The target is a ClpX-type ZB domain-containing protein from Phycisphaerae.

Target sequence: MHRPGADPLDMNPEDFWCDFCRRPWSDKIPFVEGHRGSCICGNCLSMAWIAVETDDPELVRGEFFCVMSQESTADRAAQNRGDDPGWSSPSGPDAVISRKMIRMAAAVLSQDQENNWKKPPLPPQSSE

Starting minibinder sequence: NKIERLFFFLIQRFLKRKGKVSKHGTLKEDLTNYLRENKKPIIYRMKYEKDNKLILKTATFSLDKKGNLVIDFKEEVLAILPKQ

Folding the sequences together gives this model.
Amino acid sequence: MHRPGADPLDMNPEDFWCDFCRRPWSDKIPFVEGHRGSCICGNCLSMAWIAVETDDPELVRGEFFCVMSQESTADRAAQNRGDDPGWSSPSGPDAVISRKMIRMAAAVLSQDQENNWKKPPLPPQSSE
Amino acid sequence: NKIERLFFFLIQRFLKRKGKVSKHGTLKEDLTNYLRENKKPIIYRMKYEKDNKLILKTATFSLDKKGNLVIDFKEEVLAILPKQ
């Protein structure tokens, strides 16, 4: 998404931001496009990836709107994904991205030859 | 190209505001249909810094004579920036 009020004939890349942390675009951190101009940056995606792949208890559960797919919980339930959790940035806005979209974005970004983003390693799941 | 991707973000937002995003069509198909209905090219200009240069990049989205989508990117160096 980009900042409101931007002049289309006089823009800067920093007029674009991550919907999950609101930090502006940077050539050092890749972005992944979602539906209707939504986006997630590589830093947020790394955190989201760890959270969903470790089934973090602080994941958003219940009803939420996925910014990247524009799907409500009811829309996901119609696709047998009603139980998918979501992730939101702990220090950012209330935007939520569903587990399916996190996995799809990670696949897209890890295969993108224009960047070096990799799925972060998962922390150990100790059961001591 | 990372900067070129930002122009496609702008196109997605533009088509959404115009109500021209189809449920099952691609971005290129939706844009092509919009341009066929509205004979005016879409133009975006963005300034950014790269390698001590201030660059103006212009994206033009239009149709060729056959009605096919044409995407043109042009760059112009506006200034050489001093290093600090």

All structures and outcomes here are computed predictions, plausible but untested by experiment.

## Variant 1: L10R

The binder's Leu10, on its first helix, rests against the target's His2, Met11 and Phe16. What happens when L10R puts arginine there?

Prediction: The substitution is predicted to weaken binding, and the starting design remains the parent. No reliable bound arrangement emerges, probably because a charged group is poorly suited to the nonpolar surface of Met11 and Phe16.

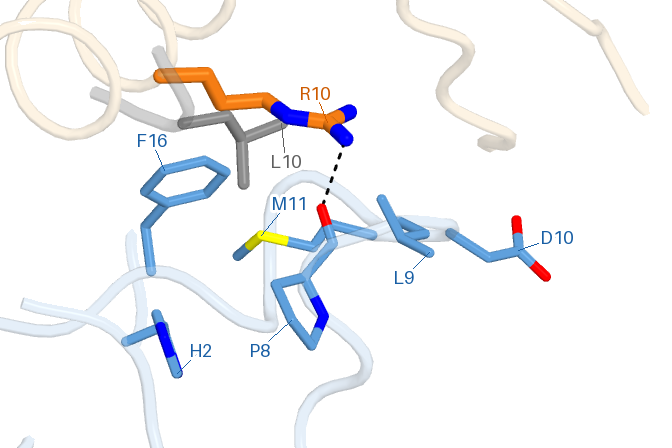
L10R, with the old side chain in gray, the new one in orange and target residues, including His2, Met11 and Phe16, in blue. Dashes in these pictures mark polar contacts in a single prediction; the text counts only contacts that most of the models share.

## Variant 2: I3F

Near the start of the same helix, Ile3 touches the target's Pro13 and Trp25. How does an aromatic ring, introduced by I3F, fare?

Prediction: The modelled interface deteriorates, so Ile3 stays. The variant's placement is uncertain, but since both side chains are hydrophobic, the likely problem is the ring's size or shape.

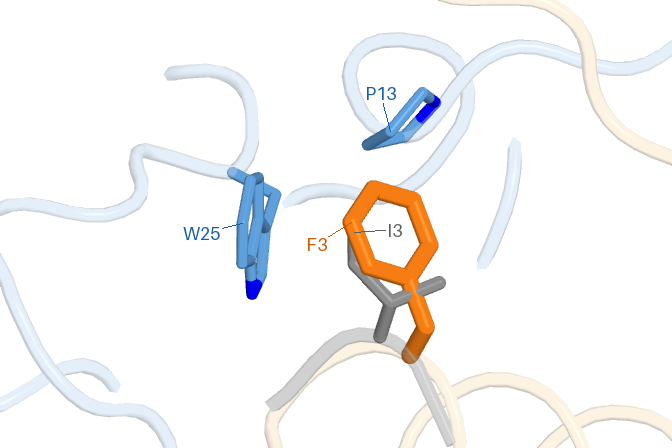
I3F overlaid on the parent's pose, beside target Pro13 and Trp25.

## Variant 3: M46F

Met46, on the binder's first strand, nestles among the target's Met11, Asn12, Pro13 and Phe16. What does M46F do?

Prediction: Phenylalanine is predicted to diminish binding and is not kept. The complex cannot be modelled with confidence. Methionine can bend to follow an uneven surface, which a rigid ring may be unable to match.

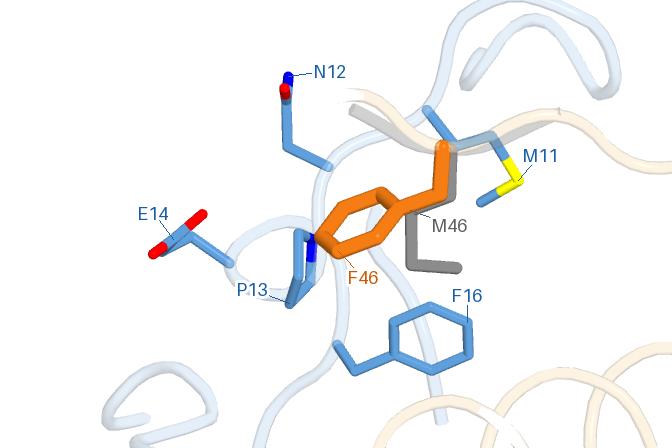
M46F superimposed on the parent's pose, with target Met11, Asn12, Pro13 and Phe16.

## Variant 4: F9Y

The binder's Phe9 lies against the target's Phe16, Glu33 and Cys39. What follows when F9Y adds a hydroxyl to this helix residue?

Prediction: Expected binding is about the same, and the parent is retained. Tyr9 hydrogen-bonds to the backbone of target Phe31 and still touches Glu33, but leaves Phe16 and Cys39. Elsewhere, binder Arg5 gains contact with target Glu114, while binder Gln12 loses its hydrogen bond to the backbone of target Gly37. The gains and losses appear to cancel.

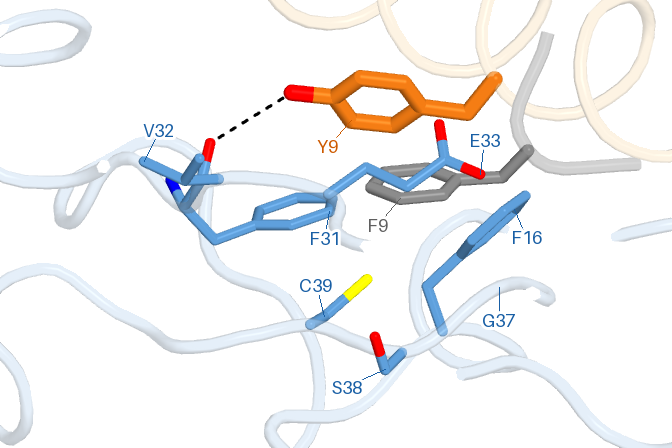
F9Y among target residues including Phe16, Phe31, Glu33 and Cys39.

## Variant 5: R45S

On the binder's strand, Arg45 forms backbone-to-backbone hydrogen bonds with the target's Pro8 and Met11 and leans on Leu9. What is the effect of shortening it with R45S?

Prediction: Binding is predicted to weaken, so serine is set aside. The model gives no dependable pose. Serine has the same backbone groups, which suggests that the side chain matters too, perhaps by covering Leu9 or supplying positive charge.

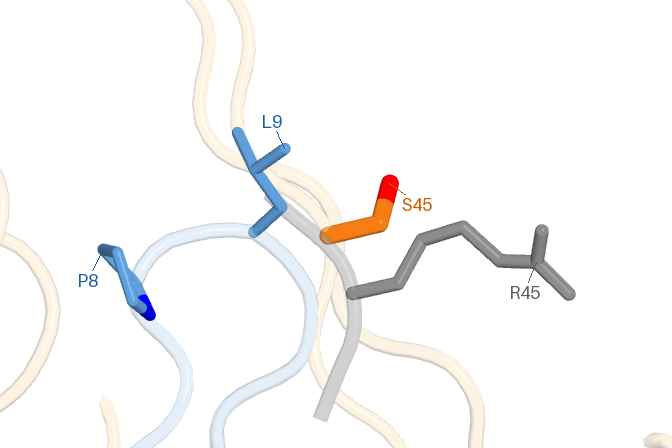
R45S next to target Pro8 and Leu9.

## Variant 6: Y44I

The neighbouring binder residue, Tyr44, sits against the target's Pro8. How does the design respond to Y44I?

Prediction: The modelled interface deteriorates, and the parent keeps Tyr44. The new contacts are too uncertain to describe. Aromatic rings often stack well on proline, and a shorter, branched isoleucine presumably cannot replace that flat face.

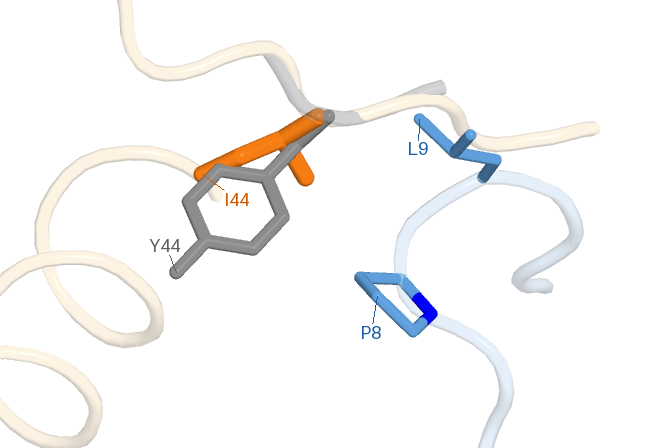
Y44I laid over the parent's pose, near target Pro8 and Leu9.

## Variant 7: R5Y

Arg5, on the binder's helix, makes a salt bridge with the target's Asp112. What comes of exchanging it for tyrosine in R5Y?

Prediction: This substitution is predicted to diminish binding, and Arg5 remains. No convincing docked structure is found. A neutral ring cannot form the salt bridge and is probably a poorer partner for this acidic part of the target.

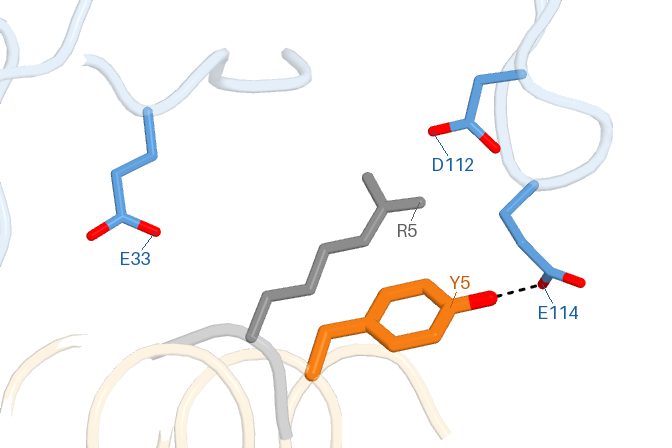
R5Y with target Glu33, Asp112 and Glu114.

## Variant 8: I43V

The binder's Ile43 contacts the target's Leu9 from the strand. Does trimming one carbon with I43V matter?

Prediction: The modelled interface is essentially unchanged, and the parent stays as it is. Valine still reaches Leu9, so either branched hydrophobic residue seems sufficient here.

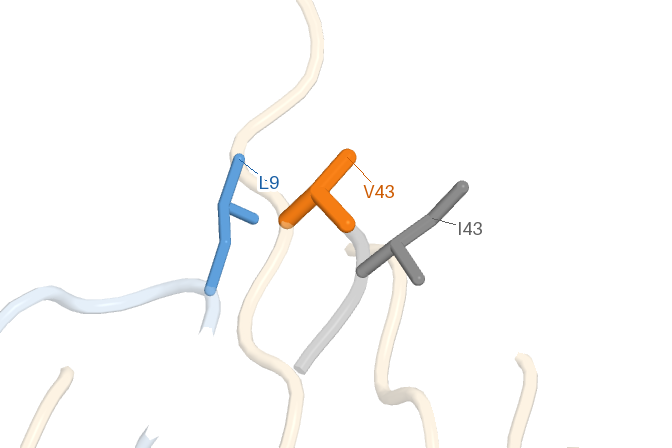
I43V beside target Leu9.

## Variant 9: F9M

In the parent, the ring of Phe9 meets the target's Phe16, Glu33 and Cys39. What if F9M replaces it with a flexible chain?

Prediction: Methionine is predicted to strengthen binding, and this variant becomes the parent. Met9 keeps the same partners. Binder Lys2 gains a hydrogen bond to target Asn115, binder Arg5 settles against target Glu33, and binder Gln12 shifts its hydrogen bond along the target backbone from Gly37 to Arg36. A slimmer nonpolar side chain may let the helix seat more comfortably.

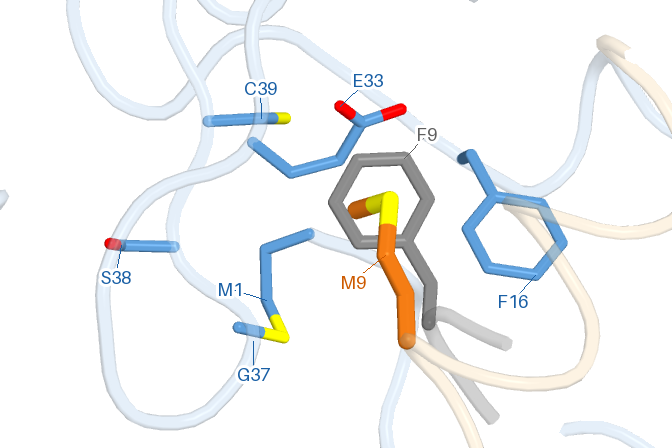
F9M surrounded by target residues including Phe16, Glu33 and Cys39.

## Variant 10: L6M

One helical turn away, the binder's Leu6 fits against the target's Pro13, Phe16 and Trp25. How does methionine do here, in L6M?

Prediction: Weaker binding is predicted, so Leu6 is retained. The model cannot place this variant reliably. Leucine's compact, branched shape may fill the space between these rings better than a linear chain does.

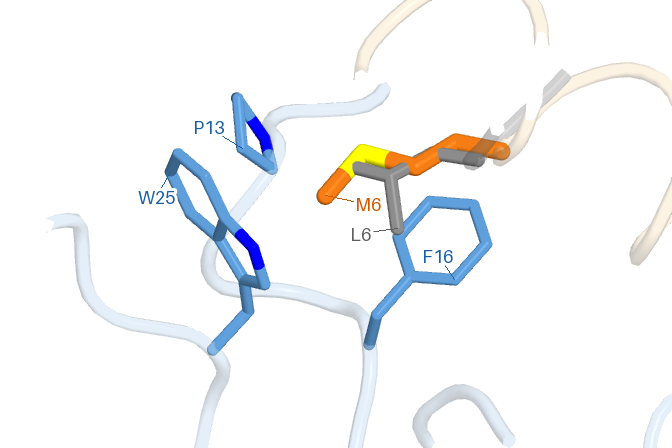
L6M with target Pro13, Phe16 and Trp25.

## Variant 11: R45K

Binder Arg45 still pairs its backbone with the target's Pro8 and Met11 and touches Leu9. What does R45K, a swap between positive residues, bring?

Prediction: Lysine is predicted to boost binding and joins Met9 in the parent. Lys45 makes the same backbone hydrogen bonds and also lies against Leu9, so the contacts do not explain the gain.

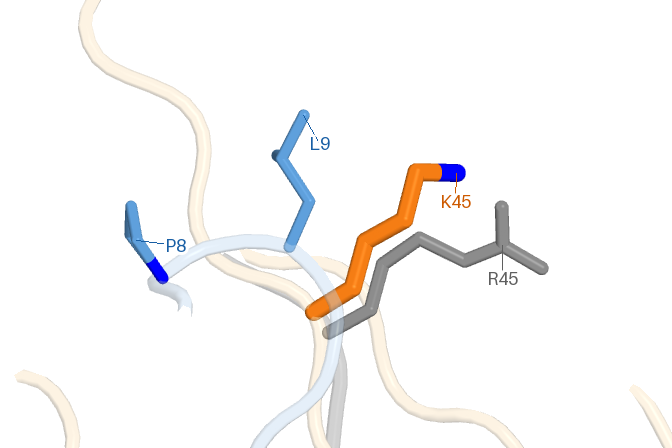
R45K alongside target Pro8 and Leu9.

## Variant 12: Q12I

Gln12, on the binder's helix, rests on the target's Arg36 and hydrogen-bonds to its backbone. What happens when Q12I makes this position nonpolar?

Prediction: The modelled interface deteriorates sharply, and Gln12 stays. Ile12 only grazes target Glu33. Farther off, binder Lys2 loses its contact with target Glu114 and its hydrogen bond to Asn115, and binder Arg5 loses a salt bridge to Glu114. Isoleucine lacks glutamine's reach and polar tip, and losing the hold on Arg36 may shift the whole helix.

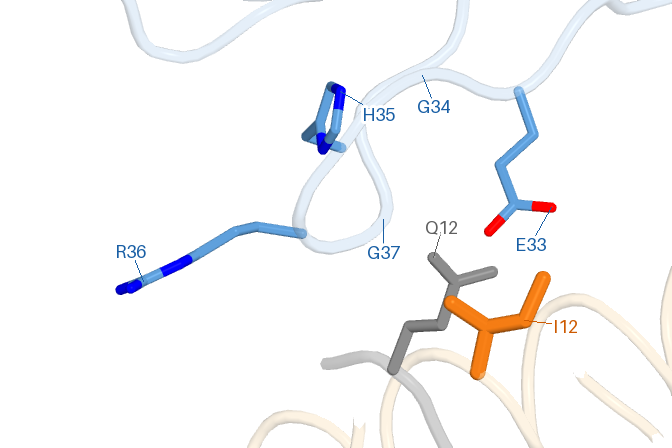
Q12I near the target segment from Glu33 to Gly37.

## Variant 13: K45F

The parent's Lys45 lies along the target's Leu9, with backbone hydrogen bonds to Pro8 and Met11. How does K45F compare?

Prediction: Phenylalanine is predicted to weaken binding greatly, leaving Lys45 in place. There is no trustworthy pose to inspect. Taken with the serine result, this suggests that the position prefers a long, flexible, positive side chain, possibly because target Asp10 is nearby.

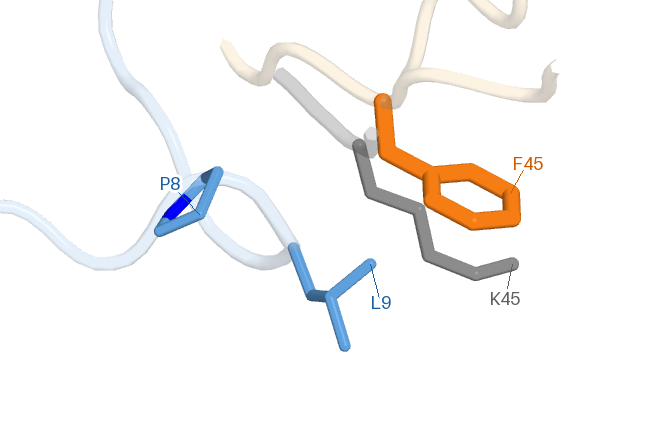
K45F beside target Pro8 and Leu9.

## Variant 14: M46Q

The binder's Met46 is in contact with the target's Met11, Asn12, Pro13 and Phe16. What results from M46Q, which introduces an amide on a chain of similar length?

Prediction: A large loss of binding is predicted, and the substitution is dropped. The bound geometry is unresolved. Glutamine probably pays a price for shedding water against this mostly nonpolar patch.

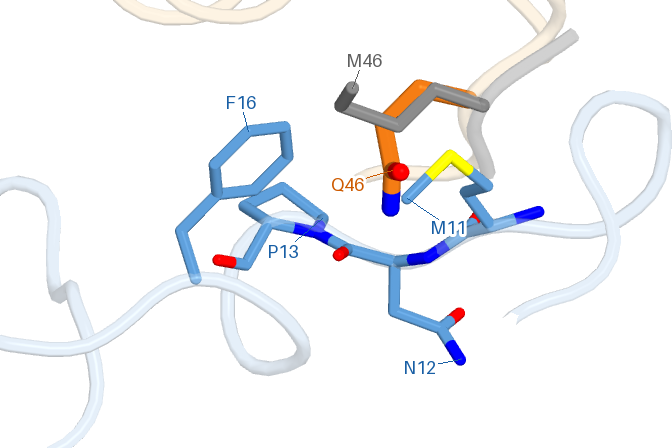
M46Q overlaid on the parent's pose, among target Met11, Asn12, Pro13 and Phe16.

## Variant 15: L10F

Binder Leu10 touches the target's His2, Met11 and Phe16. What does the larger side chain of L10F do in this spot?

Prediction: The modelled interface improves markedly, and Phe10 is carried forward with Met9 and Lys45. The ring keeps leucine's partners and also reaches target Pro8. Binder Phe7 and Tyr44 now touch target Met11, and binder Lys2 forms a salt bridge with target Asp27, although binder Gln12 loses its hydrogen bond to the target's Arg36 backbone. The ring likely fills spare room, completing a hydrophobic cluster around Met11.

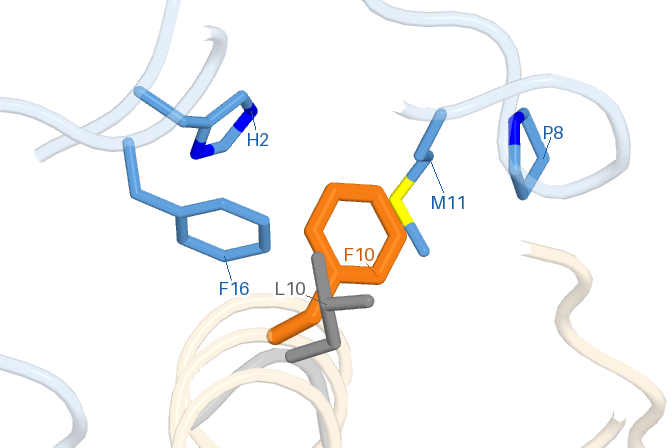
L10F with target His2, Pro8, Met11 and Phe16.

## Variant 16: K16W

Toward the end of the binder's helix, Lys16 hydrogen-bonds to the target's Gln70 in the current parent. What is the outcome of K16W?

Prediction: Modelled binding holds about level, and tryptophan is not adopted. Trp16 trades the Gln70 bond for contact with target Arg36. Binder Arg13 also rearranges, leaving the target's Met1 and Gly37 to touch His2 and hydrogen-bond to the Arg36 backbone. The new contacts seem to be worth roughly as much as the old.

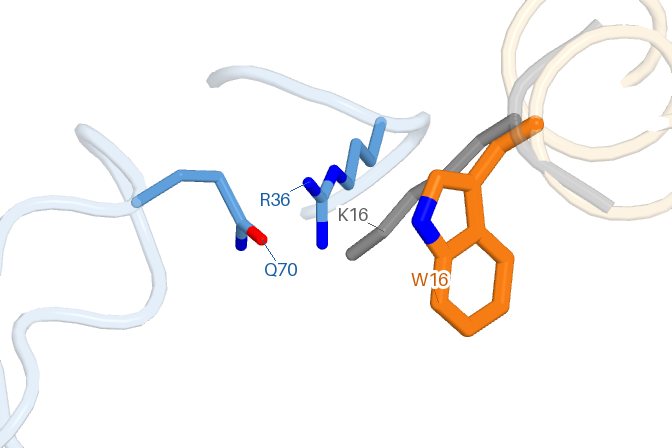
K16W near target Arg36 and Gln70.

## Variant 17: K23R

Lys23, in a binder loop, just brushes the target's Arg36. Does K23R make a difference?

Prediction: No appreciable change in binding is predicted, so the parent stands. Arg23 is likewise only in glancing contact with Arg36, and the position is probably too peripheral for so conservative a swap to register.

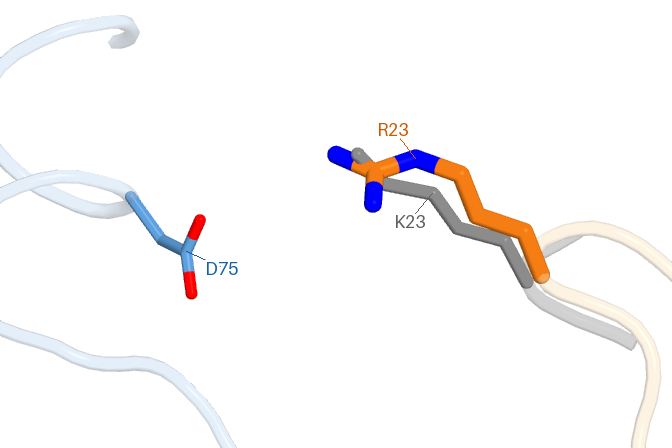
K23R shown with target Asp75.

## Variant 18: M46E

Binder Met46 continues to cover the target's Met11, Asn12, Pro13 and Phe16. How does a negative charge, introduced by M46E, fare?

Prediction: Glutamate is predicted to diminish binding severely, and Met46 is kept. The model settles on no credible complex. Burying a carboxylate here is likely costly, and the phenylalanine and glutamine results add to the impression that this site needs both flexibility and nonpolar character.

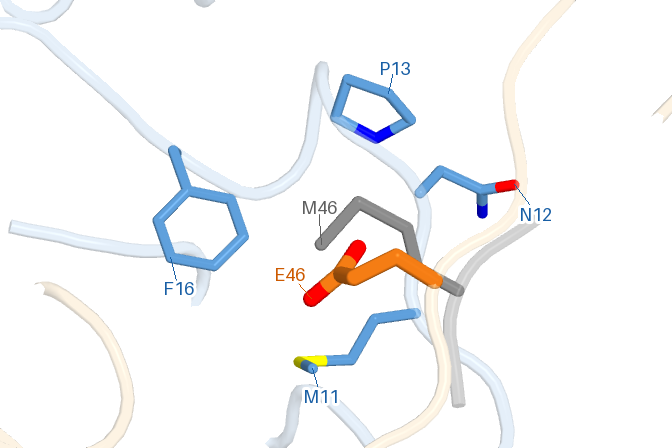
M46E superimposed on the parent's pose, beside target Met11, Asn12, Pro13 and Phe16.

## What does this target want from a binder?

The best design of the series is F9M/L10F/R45K. Its interface is modelled with confidence, and it is predicted to bind far more strongly than the starting design.

Final sequence: NKIERLFFMFIQRFLKRKGKVSKHGTLKEDLTNYLRENKKPIIYKMKYEKDNKLILKTATFSLDKKGNLVIDFKEEVLAILPKQ

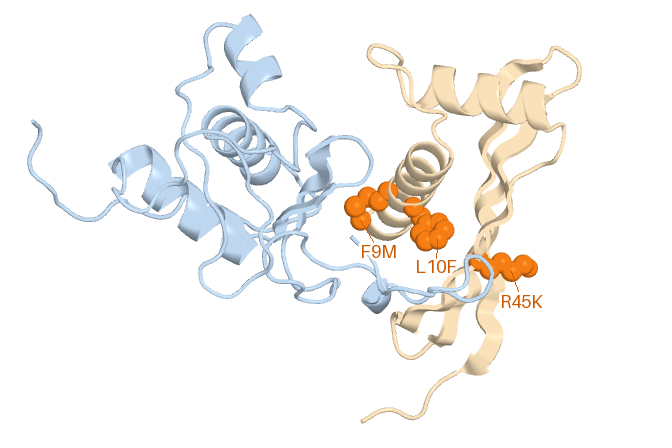
The whole final complex, with the target in pale blue, the binder in pale orange and the F9M/L10F/R45K side chains as orange spheres.

The predictions favor a closely fitted hydrophobic core over the target's Met11, Pro13, Phe16 and Trp25. On the binder's helix, that means branched aliphatic residues at Ile3 and Leu6, a flexible Met9 and an aromatic Phe10. From the strand, Met46 completes the core and outranks every replacement tried.

Along that strand, the favored design pairs the backbone of Lys45 with target Pro8 and Met11, and that of Lys47 with Met11. Lys47, which is never varied, also forms a salt bridge with target Asp10. Binder position 45 does best with a long positive side chain, lysine ahead of arginine, and position 44 prefers tyrosine to isoleucine.

Around the core, the predictions favor polar partners. Binder Arg5 forms salt bridges with the target's Glu33, Asp112 and Glu114, binder Lys2 engages target Asp27 and Asn115, and binder Gln12 lies against target Arg36. Binder positions 16, 23 and 43 tolerate the substitutions tried without benefiting from them.

The predictions argue against putting charge at binder positions 10 or 46, an amide at 46, aromatic rings at 3, 5, 45 or 46, methionine at 6, serine at 45 or isoleucine at 12. Hydrophobicity alone is a poor guide: phenylalanine is predicted to strengthen binding greatly at position 10 yet weaken it at 3 and 46, so each side chain apparently has to match the shape of its own site.